Designing an antibody Fv against YtxJ

The target is YtxJ, a bacillithiol system redox-active protein from Flavobacteriales, or possibly one domain of it. The site is a largely helical surface with neighbouring loop and strand residues.

Target sequence: MGWFNKSSFNWTNIVSFNNLEDFMKLSYDHKLLLFKHSTRCSISSMAKNRIEVVNQSKIENCFLLDLISYREISDKIESIFQVKHESPQVLIIKDGKCIQHLSHMEINWSNIN

Starting Fv: VH: EVQLVQSGAEVKKPGASVKVSCKASGYTSTFSFVYWVRQAPGQGLEWIGEIFLALLRANFNEKFKSRATLTVDTSTSTAYLELSSLRSEDTAVYYCARHPPEDYWGQGTLVTVSS VL: DIQMTQSPSSLSASVGDRVTITCKASQNIRYFLAWFQQKPGKAPKGLIRSTSLSYSGVPSRFSGSGSGTDFTLTISSLQPEDFATYYCQQTLSHPHTFGQGTKVEIK

Predicted complex (target, then binder):
């Protein structure tokens, strides 16, 4: 039992541009993880499950964007951080900048610096 | 280093509008906010609003929402606060600021509203 | 709106004194609290953000602490240049309200 209780892992959802602005402000305090999730994609669901392992987490502040419901926010995230959109995708944000990004099968705590 | 330089003092009649500028020299990232704060003579600080440079979205103290406009001219690195329907209680020094992670403030712009 | 109440409104102190200023929020603001210093005729200057994170160049004698609704700015050994008015500000929700200020004067 070296891993996870998924019921104790918590995502903060981004569902509005106000949430994205709050996310940006918080990035000046902490390193943040933004997970861009496609709810209709098994690869995305598997990647999300790999992140939800609490005892392997390297970043406390994890955010979830539902790509199906919030395409306009996803489009702005691509332009703000200048990282080509992929699904699923994880962005690591600090001080308003993307310092690392991972996509698809690369999404794992072992690949996050 | 960033410096924020504001436009000069203004004297206005009640009912007029004022537009205060805040020019950044040594420009920084578009991933930050410009904040506007005012201070009436002998009083404390009052938050007016903010504009997020990456989205050009403004958020306001409800007190000012119907009379205030925040804009940015990115080509000149200049932010603007416009306040309309001025009243005598709008007499204050108006400041722009950018923070965090650094802390930059304009020198302040005195706006005097008198009949 | 979240109300921010500072205590005391003013205080007199001598160089070398330990000064403590408190700030109380009307509701839980977690750690979203900043401290500013202002001298007469000058713009405010940020000291502390996120309760306890110092801005660059801020002397180590300034420290912030607290959480939730109760916050403290401490000046461990007051210097001549520290006589000013100090403001707290909550940054959790709009409007980002300030406390009414605490004036620190020479005794």
């Amino acid at each position: 039992m070296g891993w996870f209780n998924k019921s104790s892992f918590n995502w903060t959802n981004i569902v509005s541009f106000n949430n994205l602005e709050d996310f940006m402000k918080l990035s000046y305090d902490h390193k943040l993880l933004l997970f861009k999730h496609s709810t209709r994609c098994s690869i995305s669901s598997m990647a999300k499950n790999r992140i939800e392992v609490v005892n392997q987490s390297k970043i406390e502040n994890c955010f979830l964007l539902d790509l199906i419901s919030y395409r306009e926010i996803s489009d702005k995230i691509e332009s703000i951080f200048q990282v080509k959109h992929e699904s699923p995708q994880v962005l690591i944000i600090k001080d308003g900048k993307c310092i690392q990004h991972l996509s698809h099968m690369e999404i794992n705590w072992s690949n996050i610096n | 280093e960033v410096q924020l330089v504001q436009s000069g003092a203004e004297v206005k009649k009640p009912g007029a509008s004022v537009k205060v500028s805040c020019k950044a020299s040594g420009y920084t990232s578009t991933f930050s906010f410009v904040y506007w704060v005012r201070q009436a003579p002998g009083q404390g600080l009052e938050w007016i609003g903010e504009i997020f440079l990456a989205l050009l979205r403004a958020n306001f103290n409800e007190k000012f929402k119907s009379r205030a406009t925040l804009t940015v001219d990115t080509s000149t690195s200049t932010a603007y606060l416009e306040l309309s329907s001025l009243r005598s209680e709008d007499t204050a020094v108006y400041y722009c600021a950018r923070h965090p992670p650094e802390d930059y403030w304009g020198q302040g712009t005195l706006v005097t509203v008198s009949s | 709106d979240i109300q921010m109440t500072q205590s005391p409104s003013s205080l007199s102190a001598s160089v070398g004194d330990r000064v403590t200023i408190t700030c109380k929020a009307s509701q839980n603001i977690r750690y979203f609290l900043a401290w500013f210093q202002q001298k007469p005729g000058k713009a405010p200057k940020g000291l502390i953000r996120s309760t306890s994170l110092s801005y660059s160049g801020v002397p180590s004698r300034f420290s912030g602490s607290g959480s939730g609704t109760d916050f403290t700015l401490t000046i461990s050994s007051l210097q001549p240049e520290d006589f000013a008015t100090y403001y707290c500000q909550q940054t959790l929700s709009h409007p980002h309200t300030f406390g009414q200020g605490t004036k620190v004067e020479i005794k």

Binder residues are marked VH or VL and numbered sequentially along each chain, not by an antibody scheme. All structures and binding changes here are computed, and none is confirmed by measurement.

At the start, VH CDR-H1 and CDR-H2 cover target Phe17, Glu21, Met24, Lys25 and Ile80. CDR-H3 lies against target Tyr28, while VL meets target Leu26, Asp29 and His30. Each candidate is built from and compared with the baseline, the best design so far.

1. Is VH H99R predicted to improve binding? No, it makes predicted binding much worse. VH His99, in CDR-H3, has no lasting contact with the target, and with arginine there the complex cannot be modelled reliably. The longer, charged side chain may be hard to accommodate in this design, but the contacts offer no explanation.

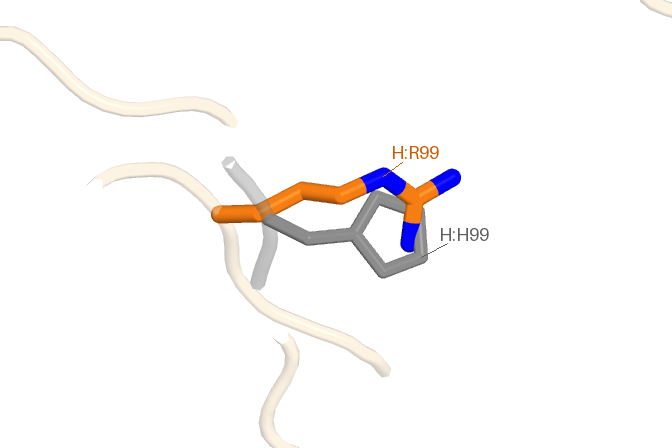
VH H99R is overlaid on the baseline pose, with the old side chain gray and the new one orange; target residues, blue in these close-ups, are too distant to appear. These views use one predicted model apiece and draw its polar contacts as dashes; the text goes by what most predictions agree on, which may be fewer bonds.

2. Is weaker binding predicted with VH F31N and R57Y? Yes, it is predicted to be much weaker. In CDR-H1, Asn31 keeps the contacts with target Met24 and Tyr28 and adds a hydrogen bond to the target Gly96 backbone, but loses target Ile80. In CDR-H2, Tyr57 still rests against target Glu21, yet gives up arginine's salt bridge to it, along with the hydrogen bond to target Asn18 and packing on target Phe17. Either mutation could be costly.

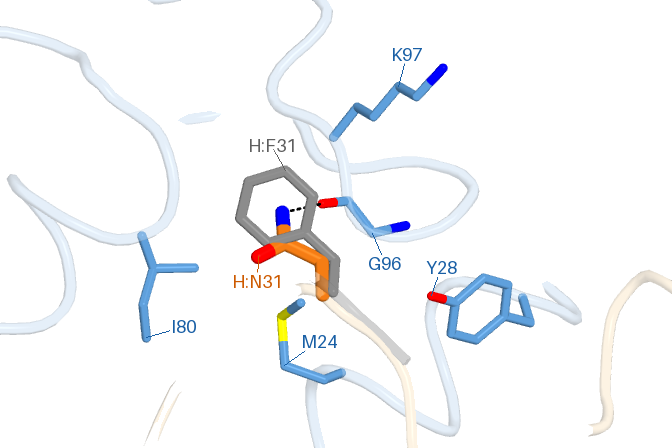
VH F31N is shown with target Met24, Tyr28, Ile80, Gly96 and Lys97.

3. Is a candidate with VH F31Y, VH Y35F and VL S50Q a poorer binder in the model? Yes, it is worse. VH Tyr31 keeps target Tyr28 and Ile80 but leaves Met24, and VH Phe35 loses a faint contact with target Lys25. In CDR-L2, Gln50 lies against target Asp29 without serine's hydrogen bond. VL Tyr31 also lets go of target His30. These losses may together outweigh new packing between VL Arg49 and target Asp29.

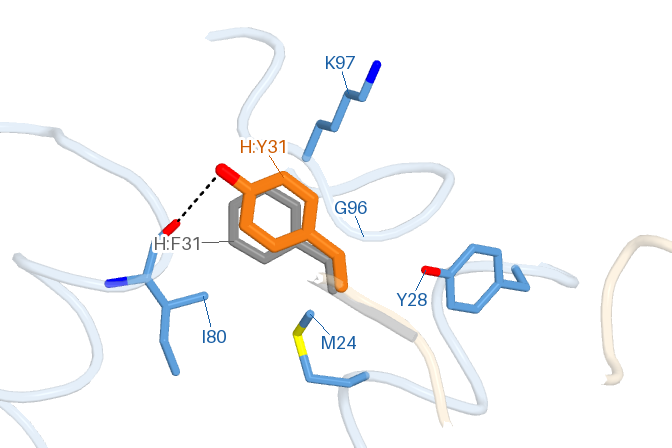
VH F31Y is shown with target Met24, Tyr28, Ile80, Gly96 and Lys97.

4. Does VH R57T weaken predicted binding? Yes, greatly, and no dependable pose emerges. Threonine is short and neutral, so it cannot replace the salt bridge to target Glu21 and is unlikely to reach target Phe17 and Asn18 as well. As a lone mutation, it suggests that arginine's length and charge matter here.

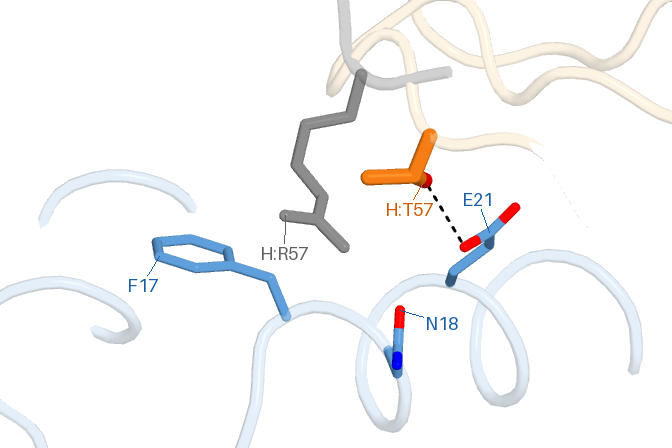
VH R57T is shown with target Phe17, Asn18 and Glu21.

5. With VH P101W and VL F32Q, is the Fv expected to hold the target as well as before? No, far less well. In the baseline, VH Pro101 sits against target Tyr28 and VL Phe32, in CDR-L1, against target Leu26. The candidate's placement is uncertain. Tryptophan may crowd CDR-H3, or polar glutamine may be a poor partner for leucine.

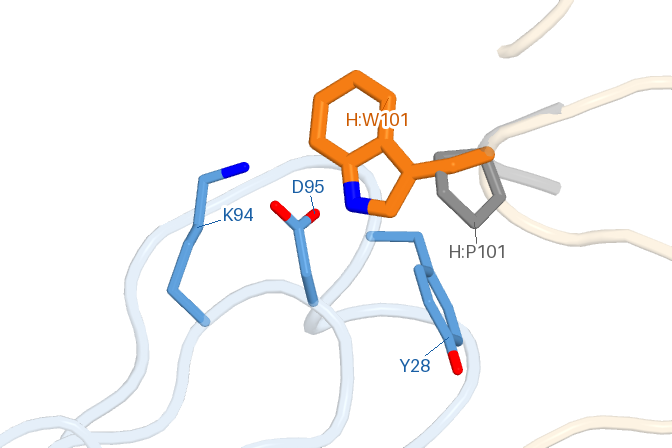
VH P101W is overlaid on the baseline pose near target Tyr28, Lys94 and Asp95.

6. Were the binder to carry VH Y35H, how would it fare? Much worse than the baseline, by prediction. VH Tyr35, at the end of CDR-H1, only grazes target Lys25, yet histidine leaves the model without a convincing complex. So slight a contact hardly explains this; tyrosine may instead support the surrounding loops.

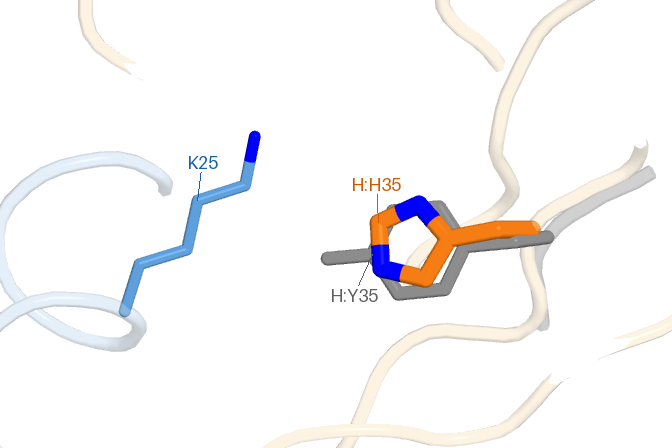
VH Y35H is shown with target Lys25.

7. Do VH F52G and VL S50D improve computed binding? No, they make it much worse, and the pose is unresolved. Glycine removes the CDR-H2 ring that covers target Glu21 and Met24. Aspartate puts a negative charge where VL Ser50 hydrogen-bonds to the negative target Asp29. Both are plausible causes.

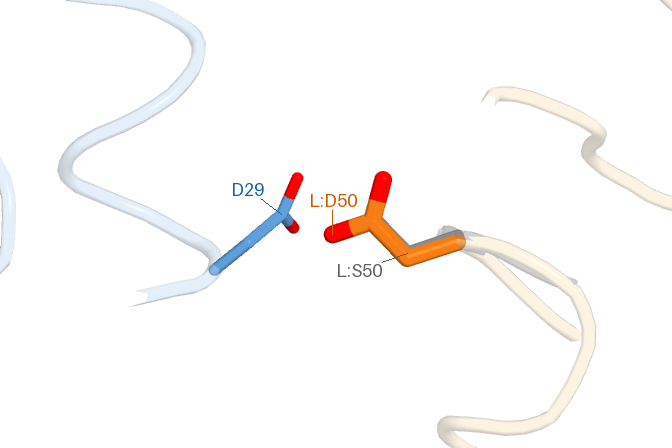
VL S50D is overlaid on the baseline pose beside target Asp29.

8. Is poorer binding expected from VH L55I, R57N and E102Q? Yes, it is predicted to be far poorer. VH Leu55 fits against target Phe17, Lys76 and Ile80, and isoleucine branches differently. Asn57 lacks the charge to pair with target Glu21, while VH Glu102 has no stable contact to lose. No trustworthy pose is available to separate these effects, though losing arginine fits candidate 4.

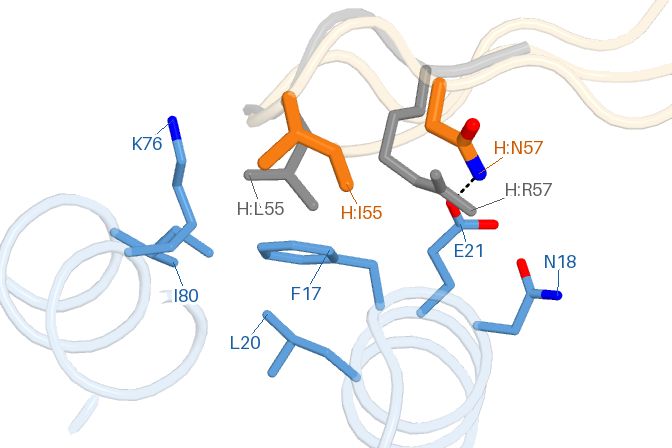
VH L55I and R57N are shown with target Phe17, Asn18, Leu20, Glu21, Lys76 and Ile80.

9. Is the VH R57H and VL Y31F candidate predicted to bind worse? Yes, it is. VH His57 touches and hydrogen-bonds to target Glu21, but forms no salt bridge and misses target Phe17 and Asn18. VL Phe31 stays against target Leu26 and His30 but lacks the hydroxyl that bonds to His30. Histidine seems only a partial substitute, though the VL mutation may share the cost.

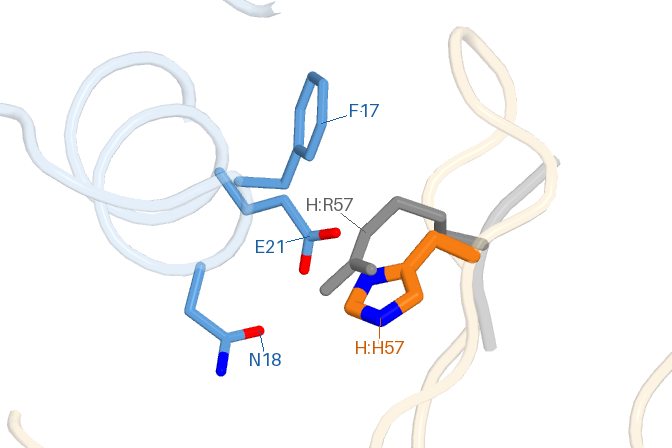
VH R57H is shown with target Phe17, Asn18 and Glu21.

10. Do VH Y35W and VL S50Y weaken modelled binding? Yes, severely, leaving no credible placement on the target. Both add bulk, tryptophan near target Lys25 and tyrosine where a small serine bonds to target Asp29. Crowding at either position is a possible cause.

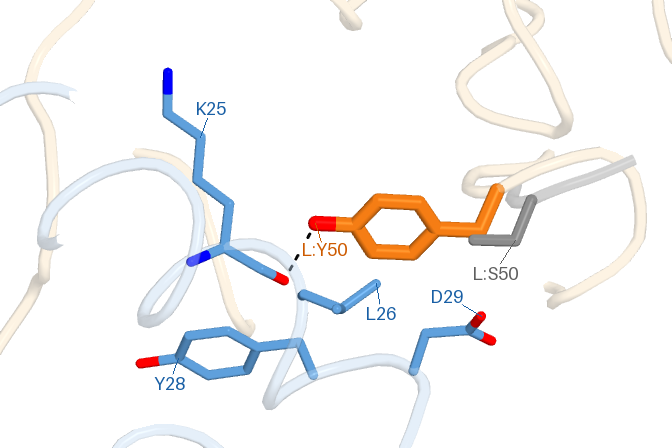
VL S50Y is shown with target Lys25, Leu26, Tyr28 and Asp29.

11. With VH D103L, VL Y55W and VL H96Q, does the predicted hold remain as good? Yes, and even better. VH 103 and VL 55 make no persistent target contact before or after, and VL 96, in CDR-L3, still only brushes target Lys25. Elsewhere, VH Phe33 gains target Met24, and VH His99 replaces Pro101 against target Tyr28. Hydrogen bonds from VL Tyr31 to target His30 and from VL Arg49 to the target Tyr28 backbone disappear. The benefit may come from the loops resettling, with no single mutation clearly responsible. All three enter the baseline.

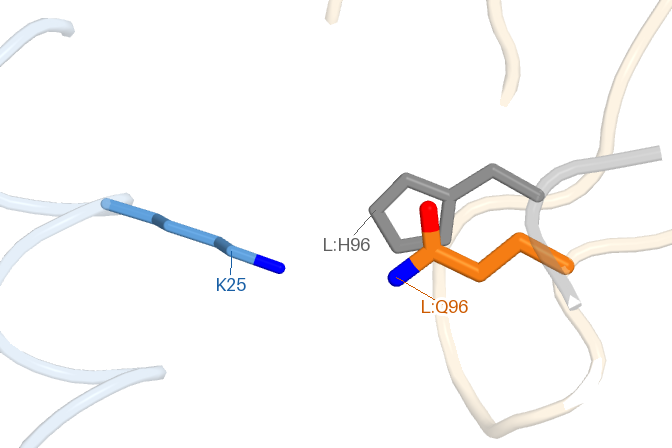
VL H96Q is shown with target Lys25.

12. How would a binder carrying VL S50D and Q96N fare? It is predicted to do worse than the baseline. VL Asp50 trades the hydrogen bond to target Asp29 for a close approach of two negative charges. The shorter VL Asn96 no longer reaches target Lys25. Repulsion is a reasonable suspect, although it is not tested alone.

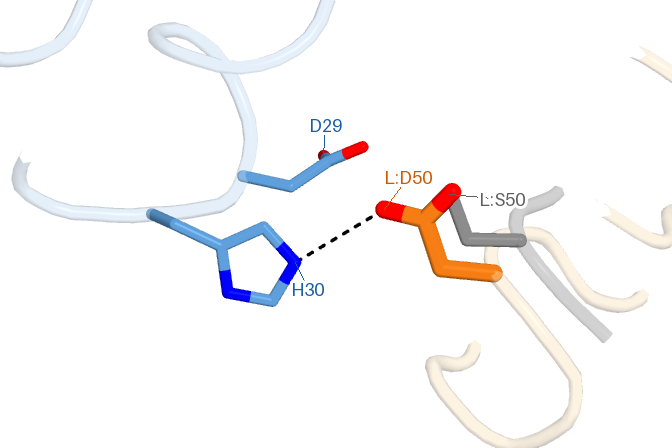
VL S50D is shown with target Asp29 and His30.

13. Do VH H99R and VL Q96Y improve predicted binding? Yes. VH Arg99 keeps histidine's packing on target Tyr28 and adds a salt bridge to target Asp29. VL Tyr96 turns a glancing contact with target Lys25 into a hydrogen bond, and VH Pro101 takes over from Pro100 against target Tyr28. Both mutations are kept. The contrast with candidate 1 suggests that arginine's value depends on its surroundings: position 99 now already touches the target, and Tyr96 accompanies it.

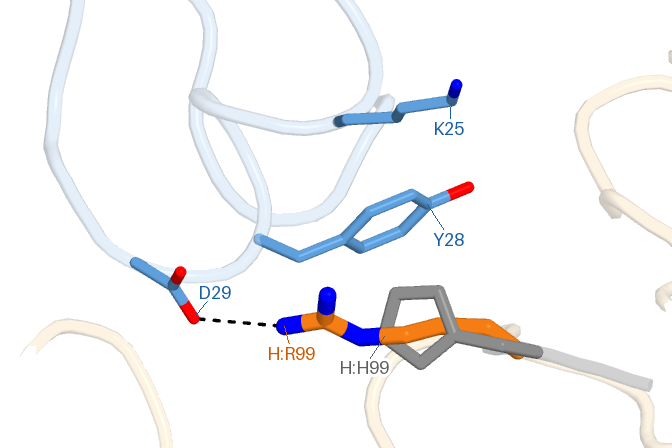
VH H99R is shown with target Lys25, Tyr28 and Asp29.

14. Is weaker binding predicted with VH P100G? No, much better binding is predicted. Proline and glycine alike only skim target Tyr28, but VL Phe32 now regains its packing on target Leu26. Removing the rigid ring may let CDR-H3 relax and VL settle closer. Glycine joins the baseline.

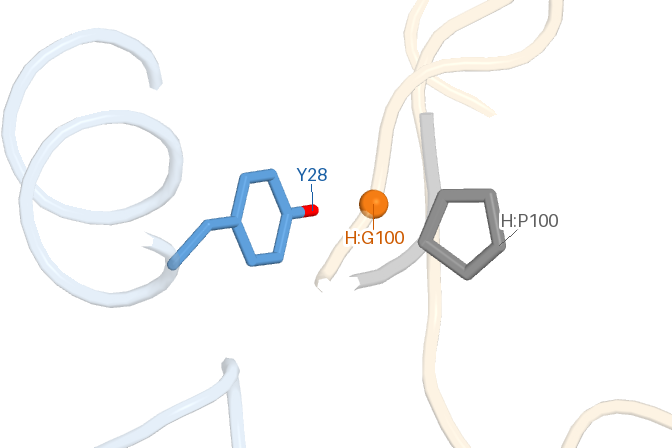
VH P100G is shown with target Tyr28.

15. Is VH G100F worse at binding in the model? Yes, far worse. Phenylalanine makes no sustained target contact, losing even the light touch on target Tyr28, and VL Tyr31 and Phe32 both come off target Leu26. Taken with the proline result, this suggests that a side chain at VH 100 hinders the fit of VL.

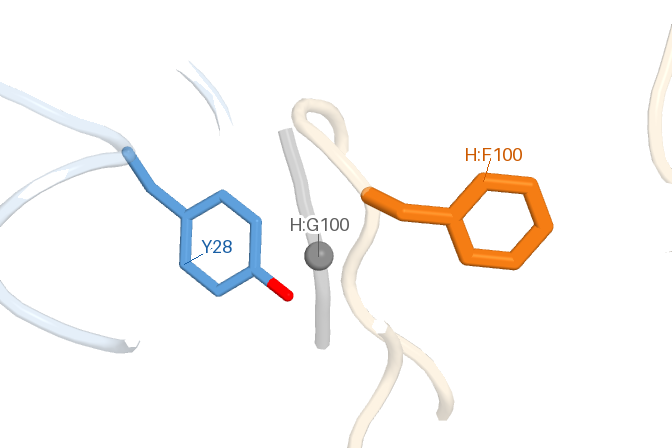
VH G100F is shown with target Tyr28.

16. Does VH S29N weaken predicted binding? No, it looks about the same. Asparagine loses the hydrogen bond that VH Ser29, in CDR-H1, makes to target Lys97, while VH Phe31 picks up target Gly96. The changes may offset each other, or the bond may contribute little. The baseline keeps serine.

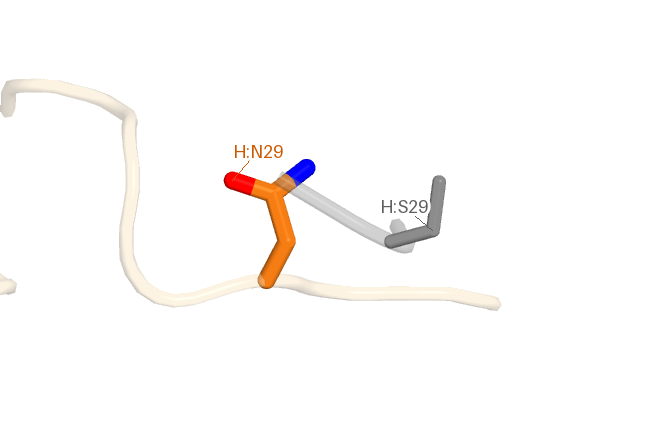
VH S29N is shown with the baseline overlaid on the candidate's pose, and no target residue is near enough to draw.

17. With VH F33V, VL S50I and VL Y96R, is the Fv expected to hold on as well as before? No, much less well. VH Phe33 spans target Glu21, Met24, Lys25 and Tyr28, whereas valine reaches only Lys25. VL Ile50 touches target Asp29 and His30 but cannot supply serine's hydrogen bond. VL Arg96 gains a salt bridge to target Asp22, yet puts positive charge beside Lys25, and VL Tyr31 leaves target Leu26. Some added CDR-H2 packing apparently cannot compensate.

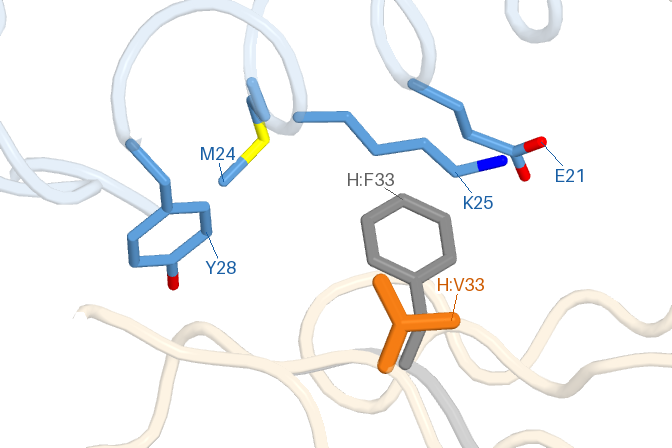
VH F33V is shown with target Glu21, Met24, Lys25 and Tyr28.

The best design is candidate 14, which carries VH H99R, P100G and D103L with VL Y55W and H96Y. It has a confidently modelled interface and is predicted to bind far better than the start.

Final Fv: VH: EVQLVQSGAEVKKPGASVKVSCKASGYTSTFSFVYWVRQAPGQGLEWIGEIFLALLRANFNEKFKSRATLTVDTSTSTAYLELSSLRSEDTAVYYCARRGPELYWGQGTLVTVSS VL: DIQMTQSPSSLSASVGDRVTITCKASQNIRYFLAWFQQKPGKAPKGLIRSTSLSWSGVPSRFSGSGSGTDFTLTISSLQPEDFATYYCQQTLSHPYTFGQGTKVEIK

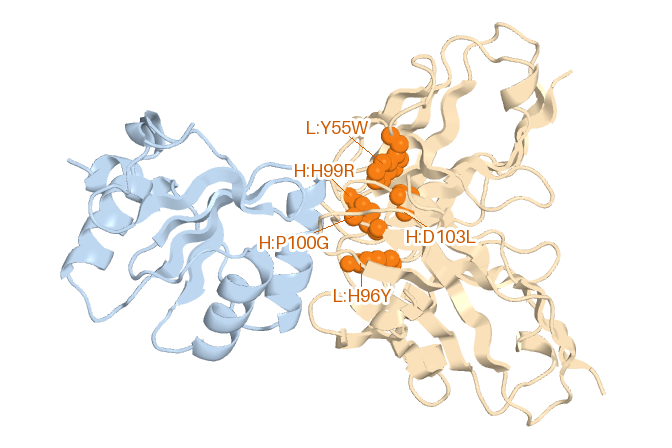
The final complex shows the target in pale blue and the binder in pale orange, with side chains that differ from the start as orange spheres.

For this target, the predictions favor long, positive side chains facing its acidic residues: VH Arg57 at target Glu21, and VH Arg99, with suitable neighbours, joining VL Arg49 at target Asp29. Small, neutral VL Ser50 also bonds to Asp29, while target Lys25 is met by VH Glu50 and the hydroxyl of VL Tyr96.

The favored designs keep aromatic VH Phe31, Phe33 and Phe52, together with VH Leu55, over the patch around target Phe17, Met24 and Ile80. They also keep VL Tyr31 and Phe32 on target Leu26 and VH Pro101 on target Tyr28, though these packing residues are only ever changed in combination, if at all.

Single mutations give the clearest predicted preferences: glycine at VH 100, arginine over threonine at VH 57, and tyrosine over histidine at VH 35. The predictions argue against bulk at VH 100 and, less directly, against shrinking the aromatic side chains or placing like charges beside target Asp29 and Lys25.